# Editing a minibinder against a type II secretion system F family protein

The target is a type II secretion system F family protein from Pediococcus acidilactici, possibly a single domain of it.

Target sequence: MAKLPTKYIRTTSTGKIPLADQAFIFSTMVDLLKMGISLRKSVDFIRIMRPSIAKPMQNVIEQLQRGQSFSAAFQPYVSTNIYYQLAIADQHGGLVRTLNTIAQIFTSQEQQRKNYGQ

Starting binder: SVAERLREALEEFAEKARRLEAEGKPPPEVAEPVILAARLYAYRLLKQGEEAAERALDLIESVNEKDPSIDELFDLIDELEEEVEAGEAAQ

Predicted starting complex, target first:
Amino acid sequence: MAKLPTKYIRTTSTGKIPLADQAFIFSTMVDLLKMGISLRKSVDFIRIMRPSIAKPMQNVIEQLQRGQSFSAAFQPYVSTNIYYQLAIADQHGGLVRTLNTIAQIFTSQEQQRKNYGQ
Amino acid sequence: SVAERLREALEEFAEKARRLEAEGKPPPEVAEPVILAARLYAYRLLKQGEEAAERALDLIESVNEKDPSIDELFDLIDELEEEVEAGEAAQ
């Protein structure tokens, strides 16, 4: 019996979205949600504007369309700590406030890296 | 208010972008991302303050005063993004 290809064993551990891209995602989502744009439309905008992460954003859209929570849709792509913060917000409300907190942390870290790392 | 004038200018911009798409000038699925990008950057400039919002309004109105091409729509998006980035660097 021929063995299945094993070159895709890493698919269950798909890489996290790079931190700079997560900063873009979460800061942009905060602004779009405050403007009254739906979660799904906000993610779709990000998919179009940042092609390098279009595949994960498409997967998030599909999970949201199936009724998954925002935290569940993002779980493969973010750290466990970020996932737990999103999951708490899904259960107790305050998603926009939580996204803003996360986005500010990434933005502050990115500014410090540029200032000290070059 | 500057916010209300900006909203009205963005609605006119959206109409022009959709008209260009309906005429077959932009590729499909271009007008709505351009419209939303303009709304996003204008929103960010409004949060920076009245002077930044006035600059956004001036840029959008200058495009609205003419019959813009698709290239002029993208130029506006680039100019708005540059204004956002300039204000963010000052903070």

Every structure and binding outcome here is a prediction, with no experimental measurement behind it.

## Arginine 39 to leucine, arginine 44 to lysine

We introduce these two edits into the starting binder, our current lead. What happens to binding?

Result: Predicted binding decreases sharply. In the lead, binder Arg39 rests against target Met35, while binder Arg44 forms a hydrogen bond to target Thr28 and a salt bridge to target Asp31. The edited binder cannot be placed reliably. Lysine keeps the charge but offers fewer hydrogen-bond donors, which may matter, though either edit could be responsible.

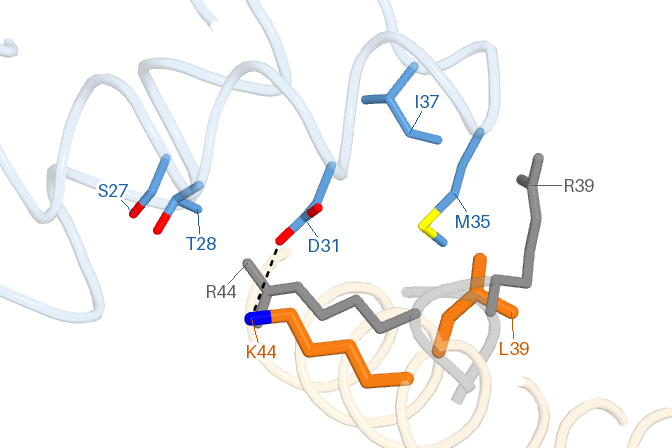
Binder arginine 39 to leucine and arginine 44 to lysine near target Thr28, Asp31 and Met35, with old side chains gray, new ones orange and target residues blue. Dashes in these pictures mark polar contacts in a single prediction; the text follows the consensus of the predictions, so the two can differ.

## Leucine 40 to isoleucine, tyrosine 43 to valine

Would these edits help or hurt the interaction?

Result: They are predicted to hurt it badly. Binder Leu40 lies against target Asp31 and Phe45, and binder Tyr43 covers target Asp31 and Met35. After the edits, no convincing complex forms. Both replacements branch close to the backbone, which suits a helix less well, and valine lacks tyrosine's reach.

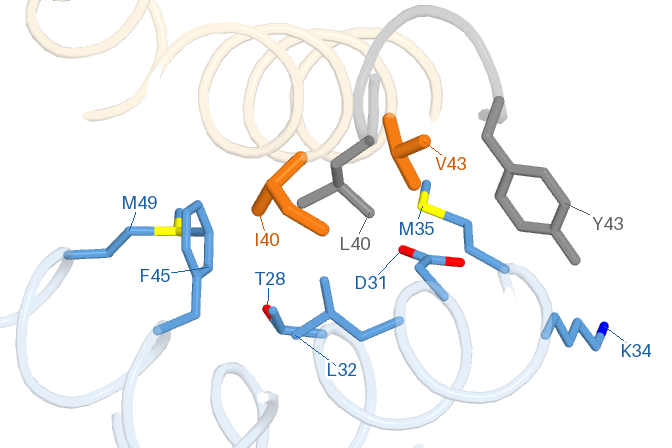
Leucine 40 to isoleucine and tyrosine 43 to valine, with target Asp31, Met35 and Phe45.

## Leucine 40 to arginine, tyrosine 43 to phenylalanine

True or false: compared with the current lead, this pair changes binding very little.

Result: False; predicted binding deteriorates greatly. The docking becomes uncertain, even though arginine could in principle pair with target Asp31. Putting a charge where leucine meets target Phe45 seems the harsher change, but the loss of tyrosine's hydroxyl is not tested separately.

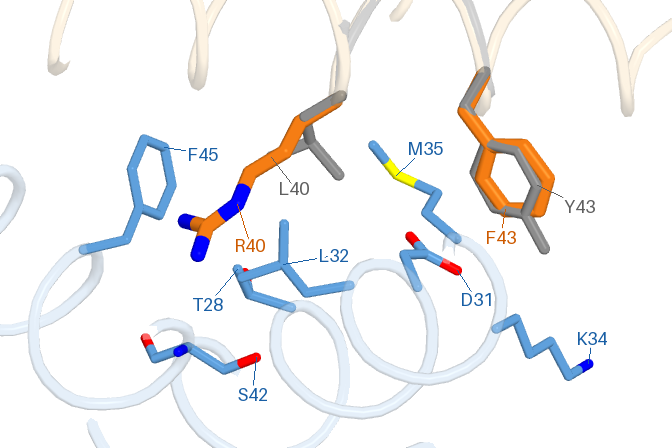
Leucine 40 to arginine and tyrosine 43 to phenylalanine, overlaid on the earlier pose beside target Asp31, Met35 and Phe45.

## Proline 33 to arginine

Could you say whether proline 33 to arginine is a favourable change?

Result: No, it is predicted to be unfavourable. Binder Pro33 touches target Ile48, and arginine does the same without gaining a partner. The contacts do not explain the decline, although a positive charge may sit poorly beside this nonpolar residue.

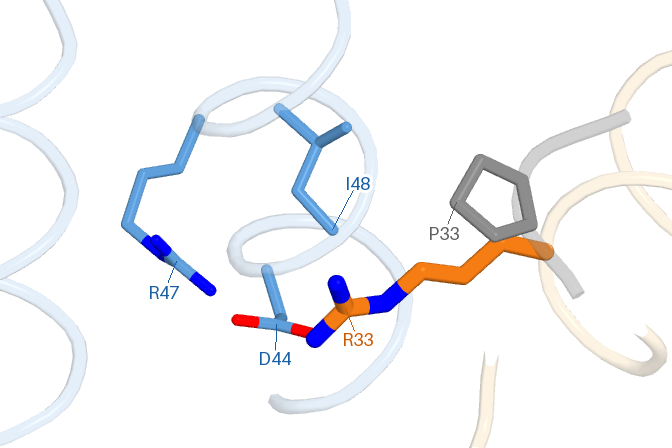
Proline 33 to arginine, with target Asp44, Arg47 and Ile48.

## Arginine 39 to methionine, arginine 44 to leucine

Do these edits cost us anything in binding?

Result: Yes, much of the predicted binding is lost. No dependable pose remains. Methionine could plausibly still lie against target Met35, but leucine cannot reproduce the polar bonds from binder Arg44 to target Thr28 and Asp31. Both designs that replace these two arginines fare poorly, without telling us which one matters more.

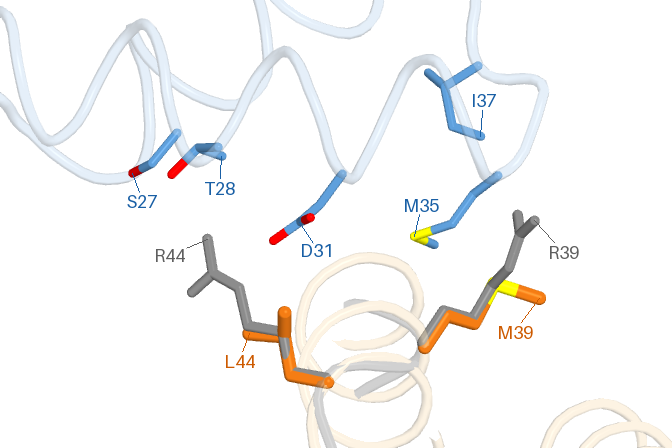
Arginine 39 to methionine and arginine 44 to leucine, overlaid on the earlier pose beside target Thr28, Asp31 and Met35.

## Leucine 40 to isoleucine, lysine 47 to arginine

Suppose someone swaps in these two residues. Is that an upgrade?

Result: No, the prediction is a large downgrade. In the lead, binder Lys47 forms a salt bridge with target Asp31, which binder Leu40 also touches. Both edits preserve chemical character, yet the binder finds no clear position. Isoleucine 40 has now appeared in two poor designs, suggesting that leucine's shape matters, though neither isolates it.

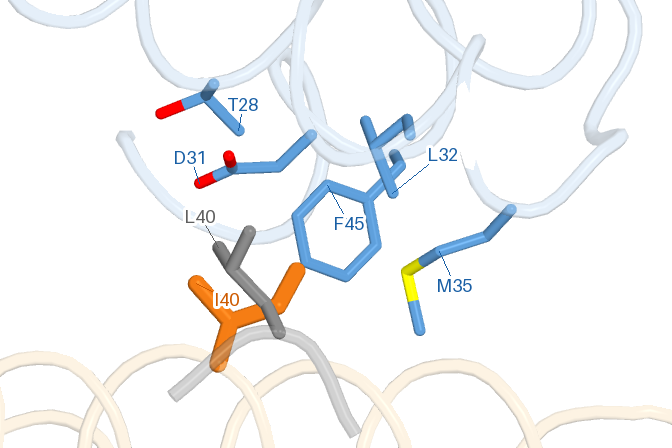
Leucine 40 to isoleucine, with target Asp31, Leu32 and Phe45.

## Proline 27 to serine

We now introduce proline 27 to serine. What happens to binding?

Result: Predicted binding increases. Neither residue makes a lasting contact with the target from this binder loop, but the binder shifts its position. Perhaps removing a rigid proline lets the neighbouring second helix settle better; direct contacts offer no explanation. This design becomes the current lead, and Ser27 carries forward.

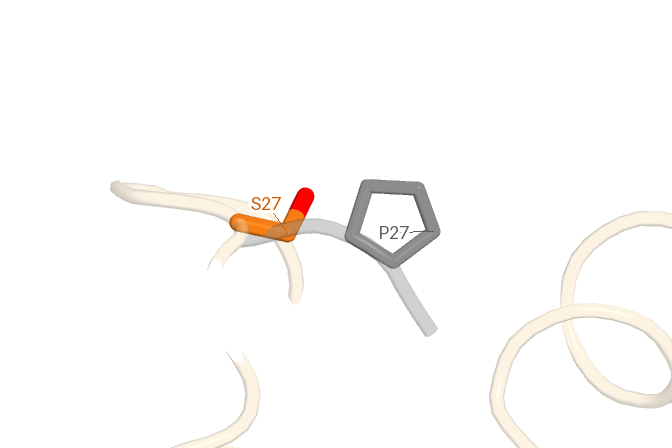
Proline 27 to serine, with no target residue close enough to draw.

## Leucine 36 to glutamate, tyrosine 41 to leucine

Would this pair help or hurt the interaction?

Result: It hurts severely in the prediction. Binder Leu36 nestles against target Leu32, Ile37 and Phe45, whereas binder Tyr41 only grazes target Met49. The edited design has no trustworthy pose. Burying a carboxylate in that greasy patch is probably costly, but the tyrosine edit may contribute too.

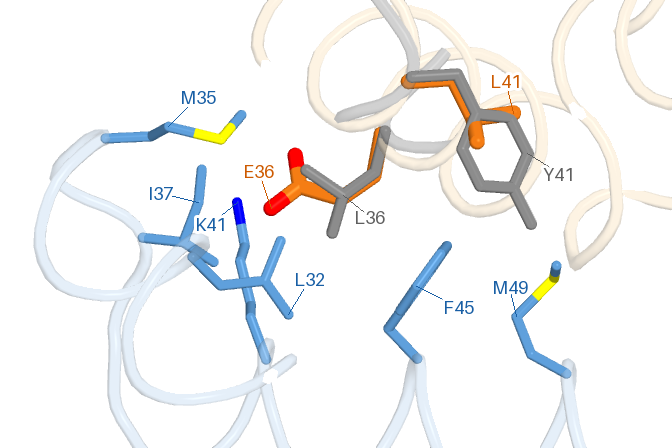
Leucine 36 to glutamate and tyrosine 41 to leucine, overlaid on the earlier pose beside target Leu32, Ile37, Phe45 and Met49.

## Valine 2 to isoleucine

True or false: valine 2 to isoleucine changes binding very little.

Result: True, as predicted binding stays about level. This position in the binder's first helix has no steady contact with the target before or after, so one extra carbon presumably makes little difference. The lead keeps valine.

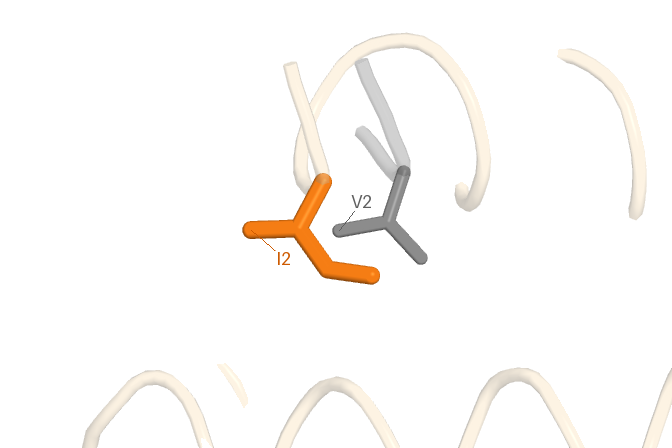
Valine 2 to isoleucine, with no target residue near enough to show.

## Glutamate 29 to lysine

Is glutamate 29 to lysine a favourable change?

Result: No, the computed effect is unfavourable. Binder Glu29, in the second helix, sits near the like-charged target Asp44 but forms a salt bridge with target Arg47. Lysine engages neither consistently. The lost bridge apparently outweighs any relief from repulsion.

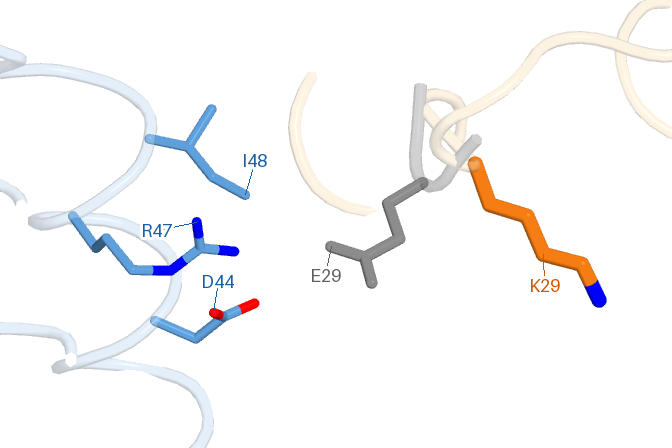
Glutamate 29 to lysine, with target Asp44, Arg47 and Ile48.

## Leucine 36 to asparagine, tyrosine 43 to glutamine

Does this pair cost us any binding?

Result: Yes, the predicted loss is large. Binder Leu36 meets target Leu32, Ile37 and Phe45, and binder Tyr43 spans target Asp31 and Met35. With polar amides in both places, the complex is no longer well defined. Losing so much nonpolar surface is a plausible cause, even with no charge added.

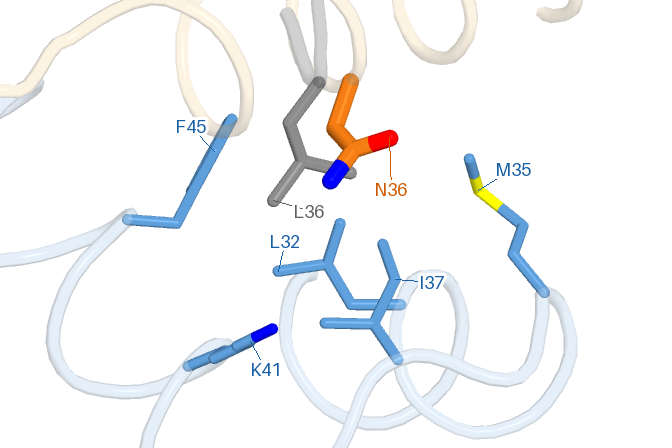
Leucine 36 to asparagine, with target Leu32, Ile37 and Phe45.

## Leucine 10 to glycine, proline 33 to phenylalanine

Suppose someone makes these two swaps. Is that an upgrade?

Result: Yes, a predicted upgrade. Where binder Pro33 touches only target Ile48, Phe33 reaches target Tyr8, Phe45, Ile48 and Met49. The pose shifts, bringing binder Glu29 against target Ile48, binder Val30 against target Leu4, and binder Phe74 against target Pro5.

An aromatic ring seems to suit this hydrophobic cluster in a way the earlier arginine does not. Position 10, in the first helix, has no steady target contact with either residue, but it could influence the shift, so we cannot credit phenylalanine alone. Both edits join Ser27 in the current lead.

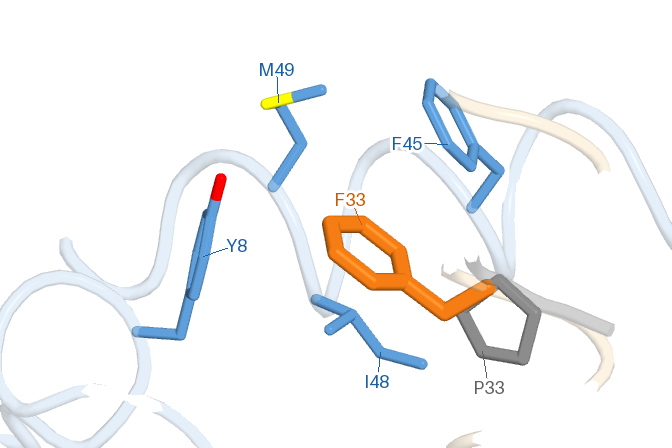
Proline 33 to phenylalanine, with the old binder overlaid on the new pose beside target Tyr8, Phe45, Ile48 and Met49.

## Tyrosine 41 to histidine

We introduce tyrosine 41 to histidine. What happens to binding?

Result: Predicted binding decreases steeply. Binder Tyr41 merely brushes target Met49, yet histidine leaves the docking unresolved. So faint a contact does not account for this; the tyrosine may help support the binder's own structure.

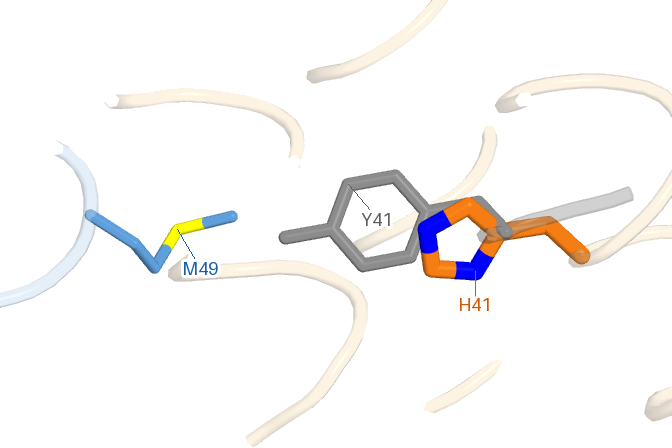
Tyrosine 41 to histidine, overlaid on the earlier pose beside target Met49.

## Lysine 25 to glutamate, alanine 37 to glycine

Would these edits help or hurt?

Result: They are expected to hurt a great deal. The backbone of binder Lys25, in a loop, hydrogen-bonds to that of target Ala2; with glutamate, the link disappears. Binder Ala37 sits against target Phe45, which glycine scarcely reaches. Glycine may also loosen the helix, and the backbone bond is presumably lost indirectly.

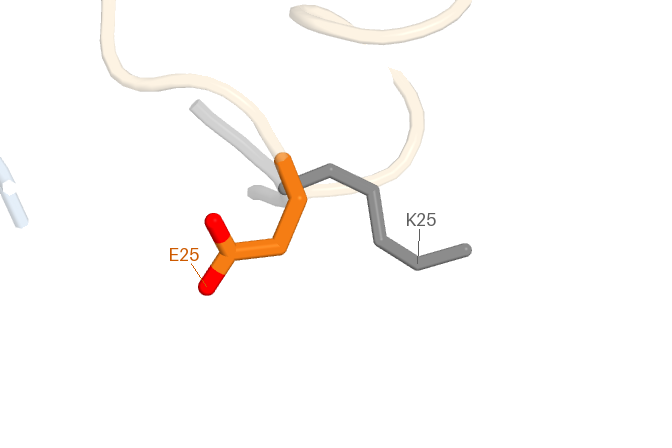
Lysine 25 to glutamate, with no target residue close enough to draw.

## Leucine 36 to glutamate, alanine 37 to glycine

True or false: this pair changes binding very little.

Result: False; modelled binding deteriorates drastically. In the current lead, binder Leu36 contacts target Ile37 and Phe45, and binder Ala37 also contacts that phenylalanine. Adding a charge and removing a methyl group leaves no reliable pose. Each edit has already appeared in a poor design, consistent with this patch needing nonpolar cover.

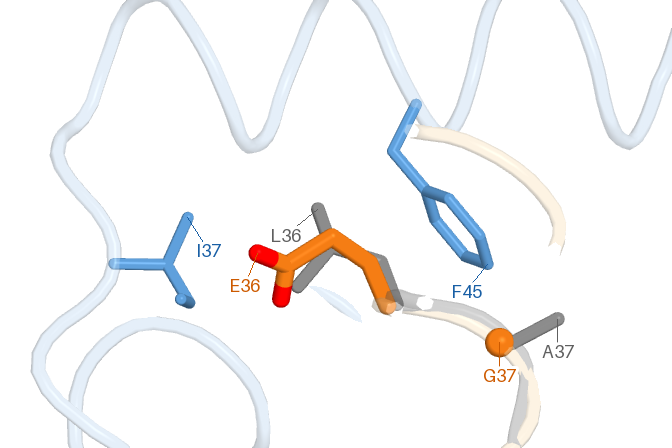
Leucine 36 to glutamate and alanine 37 to glycine, overlaid on the earlier pose beside target Ile37 and Phe45.

## Glutamate 79 to arginine

Could you say whether glutamate 79 to arginine is favourable?

Result: No, it is strongly unfavourable in the prediction. Neither side chain steadily touches the target from this spot on the fourth helix. Nevertheless the pose moves, parting binder Val30, Phe33 and Phe74 from target Leu4, Tyr8 and Pro5, respectively. The charge reversal seems to act indirectly, by a route the contacts do not reveal.

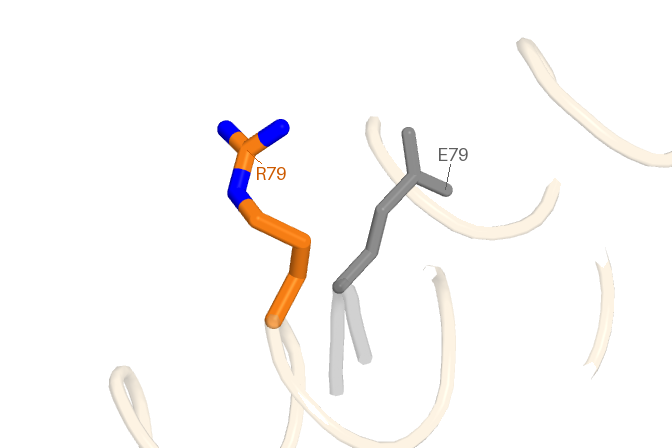
Glutamate 79 to arginine, with no target residue near enough to show.

## Glutamate 32 to serine, phenylalanine 74 to alanine

Do these edits cost us anything?

Result: Yes, predicted binding falls heavily. Binder Glu32 forms a salt bridge with target Lys41, and binder Phe74, on the fourth helix, lies against target Leu4, Pro5 and Tyr8. The smaller replacements offer neither the charge nor the ring, and the binder cannot be positioned with confidence. Either loss could be decisive.

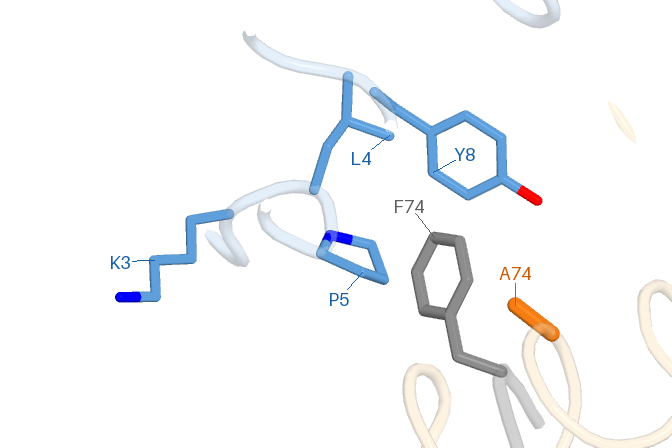
Phenylalanine 74 to alanine, overlaid on the earlier pose beside target Leu4, Pro5 and Tyr8.

## Arginine 39 to tyrosine, isoleucine 70 to tryptophan

Suppose someone swaps in these two aromatics. Is that an upgrade?

Result: No, a major predicted downgrade. Binder Arg39 rests on target Met35, and binder Ile70, on the fourth helix, touches target Ala2. No credible complex emerges with the rings in place. They may crowd the interface or the binder's fold, so added aromatic bulk does not help everywhere.

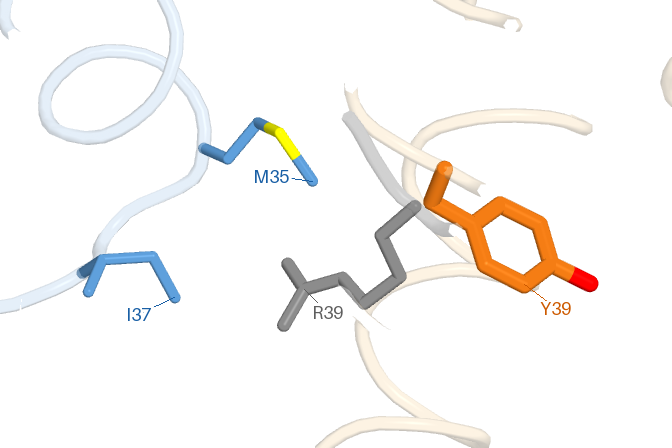
Arginine 39 to tyrosine, with target Met35 and Ile37.

## Valine 30 to phenylalanine, glutamate 81 to glutamine

We introduce this pair of edits. What happens to binding?

Result: Predicted binding decreases greatly. Binder Val30 touches target Leu4, and binder Glu81 forms a salt bridge with target Lys7; neither replacement keeps a steady contact. As the pose shifts, binder Glu29 loses target Arg47 and Ile48, and binder Phe33 loses target Tyr8. An oversized ring, the missing charge or both may displace the binder.

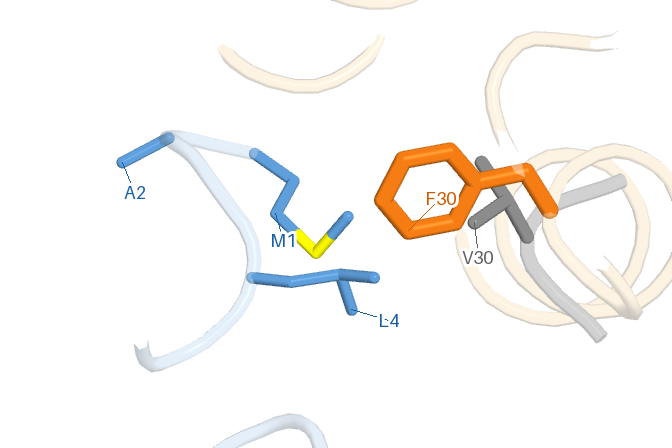
Valine 30 to phenylalanine, with target Met1, Ala2 and Leu4.

## The final design

The best design carries proline 27 to serine, leucine 10 to glycine and proline 33 to phenylalanine. Its predicted binding is far better than the starting binder's, and its interface is modelled with confidence.

Final binder: SVAERLREAGEEFAEKARRLEAEGKPSPEVAEFVILAARLYAYRLLKQGEEAAERALDLIESVNEKDPSIDELFDLIDELEEEVEAGEAAQ

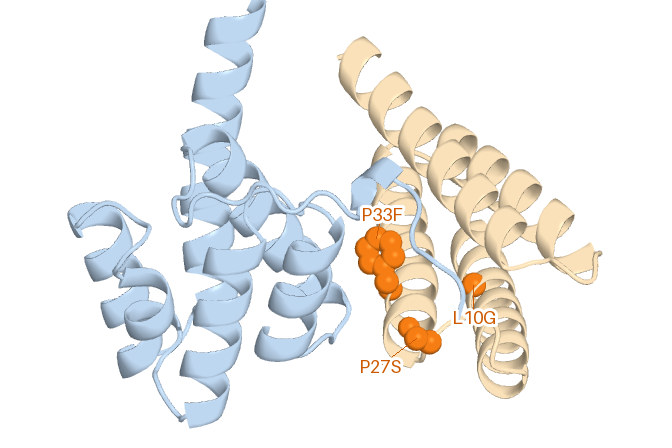
The whole final complex, with the target pale blue, the binder pale orange and side chains that differ from the start as orange spheres.

## What does this target want from a binder?

The predictions favor a nonpolar face on the binder's second helix, centred on target Phe45. That means an aromatic ring at 33, leucines at 36 and 40, and alanine at 37. Binder Arg39 and Tyr43 cover target Met35. Binder Val30, Ile70 and Phe74 extend the packing to the target's N-terminal stretch, where the loop bearing binder Lys25 and Ser27 also makes contact.

Around this core, the predictions favor complementary charges. Binder Arg44 and Lys47 meet target Asp31, with Arg44 also bonding to target Thr28. Binder Glu29 pairs with target Arg47, binder Glu32 with target Lys41, and binder Asp78 and Glu81 with target Lys7. Many of these preferences are inferred from contacts or paired edits, so their individual weights remain uncertain.

On the binder, the predictions argue against polar or charged residues at 33, 36 and 40, glycine at 37, larger rings at 30 and 70, and charge reversal at 29. They also favor keeping Tyr41 and Glu79, and serine over proline at 27, since positions with little direct contact can still change how the binder sits.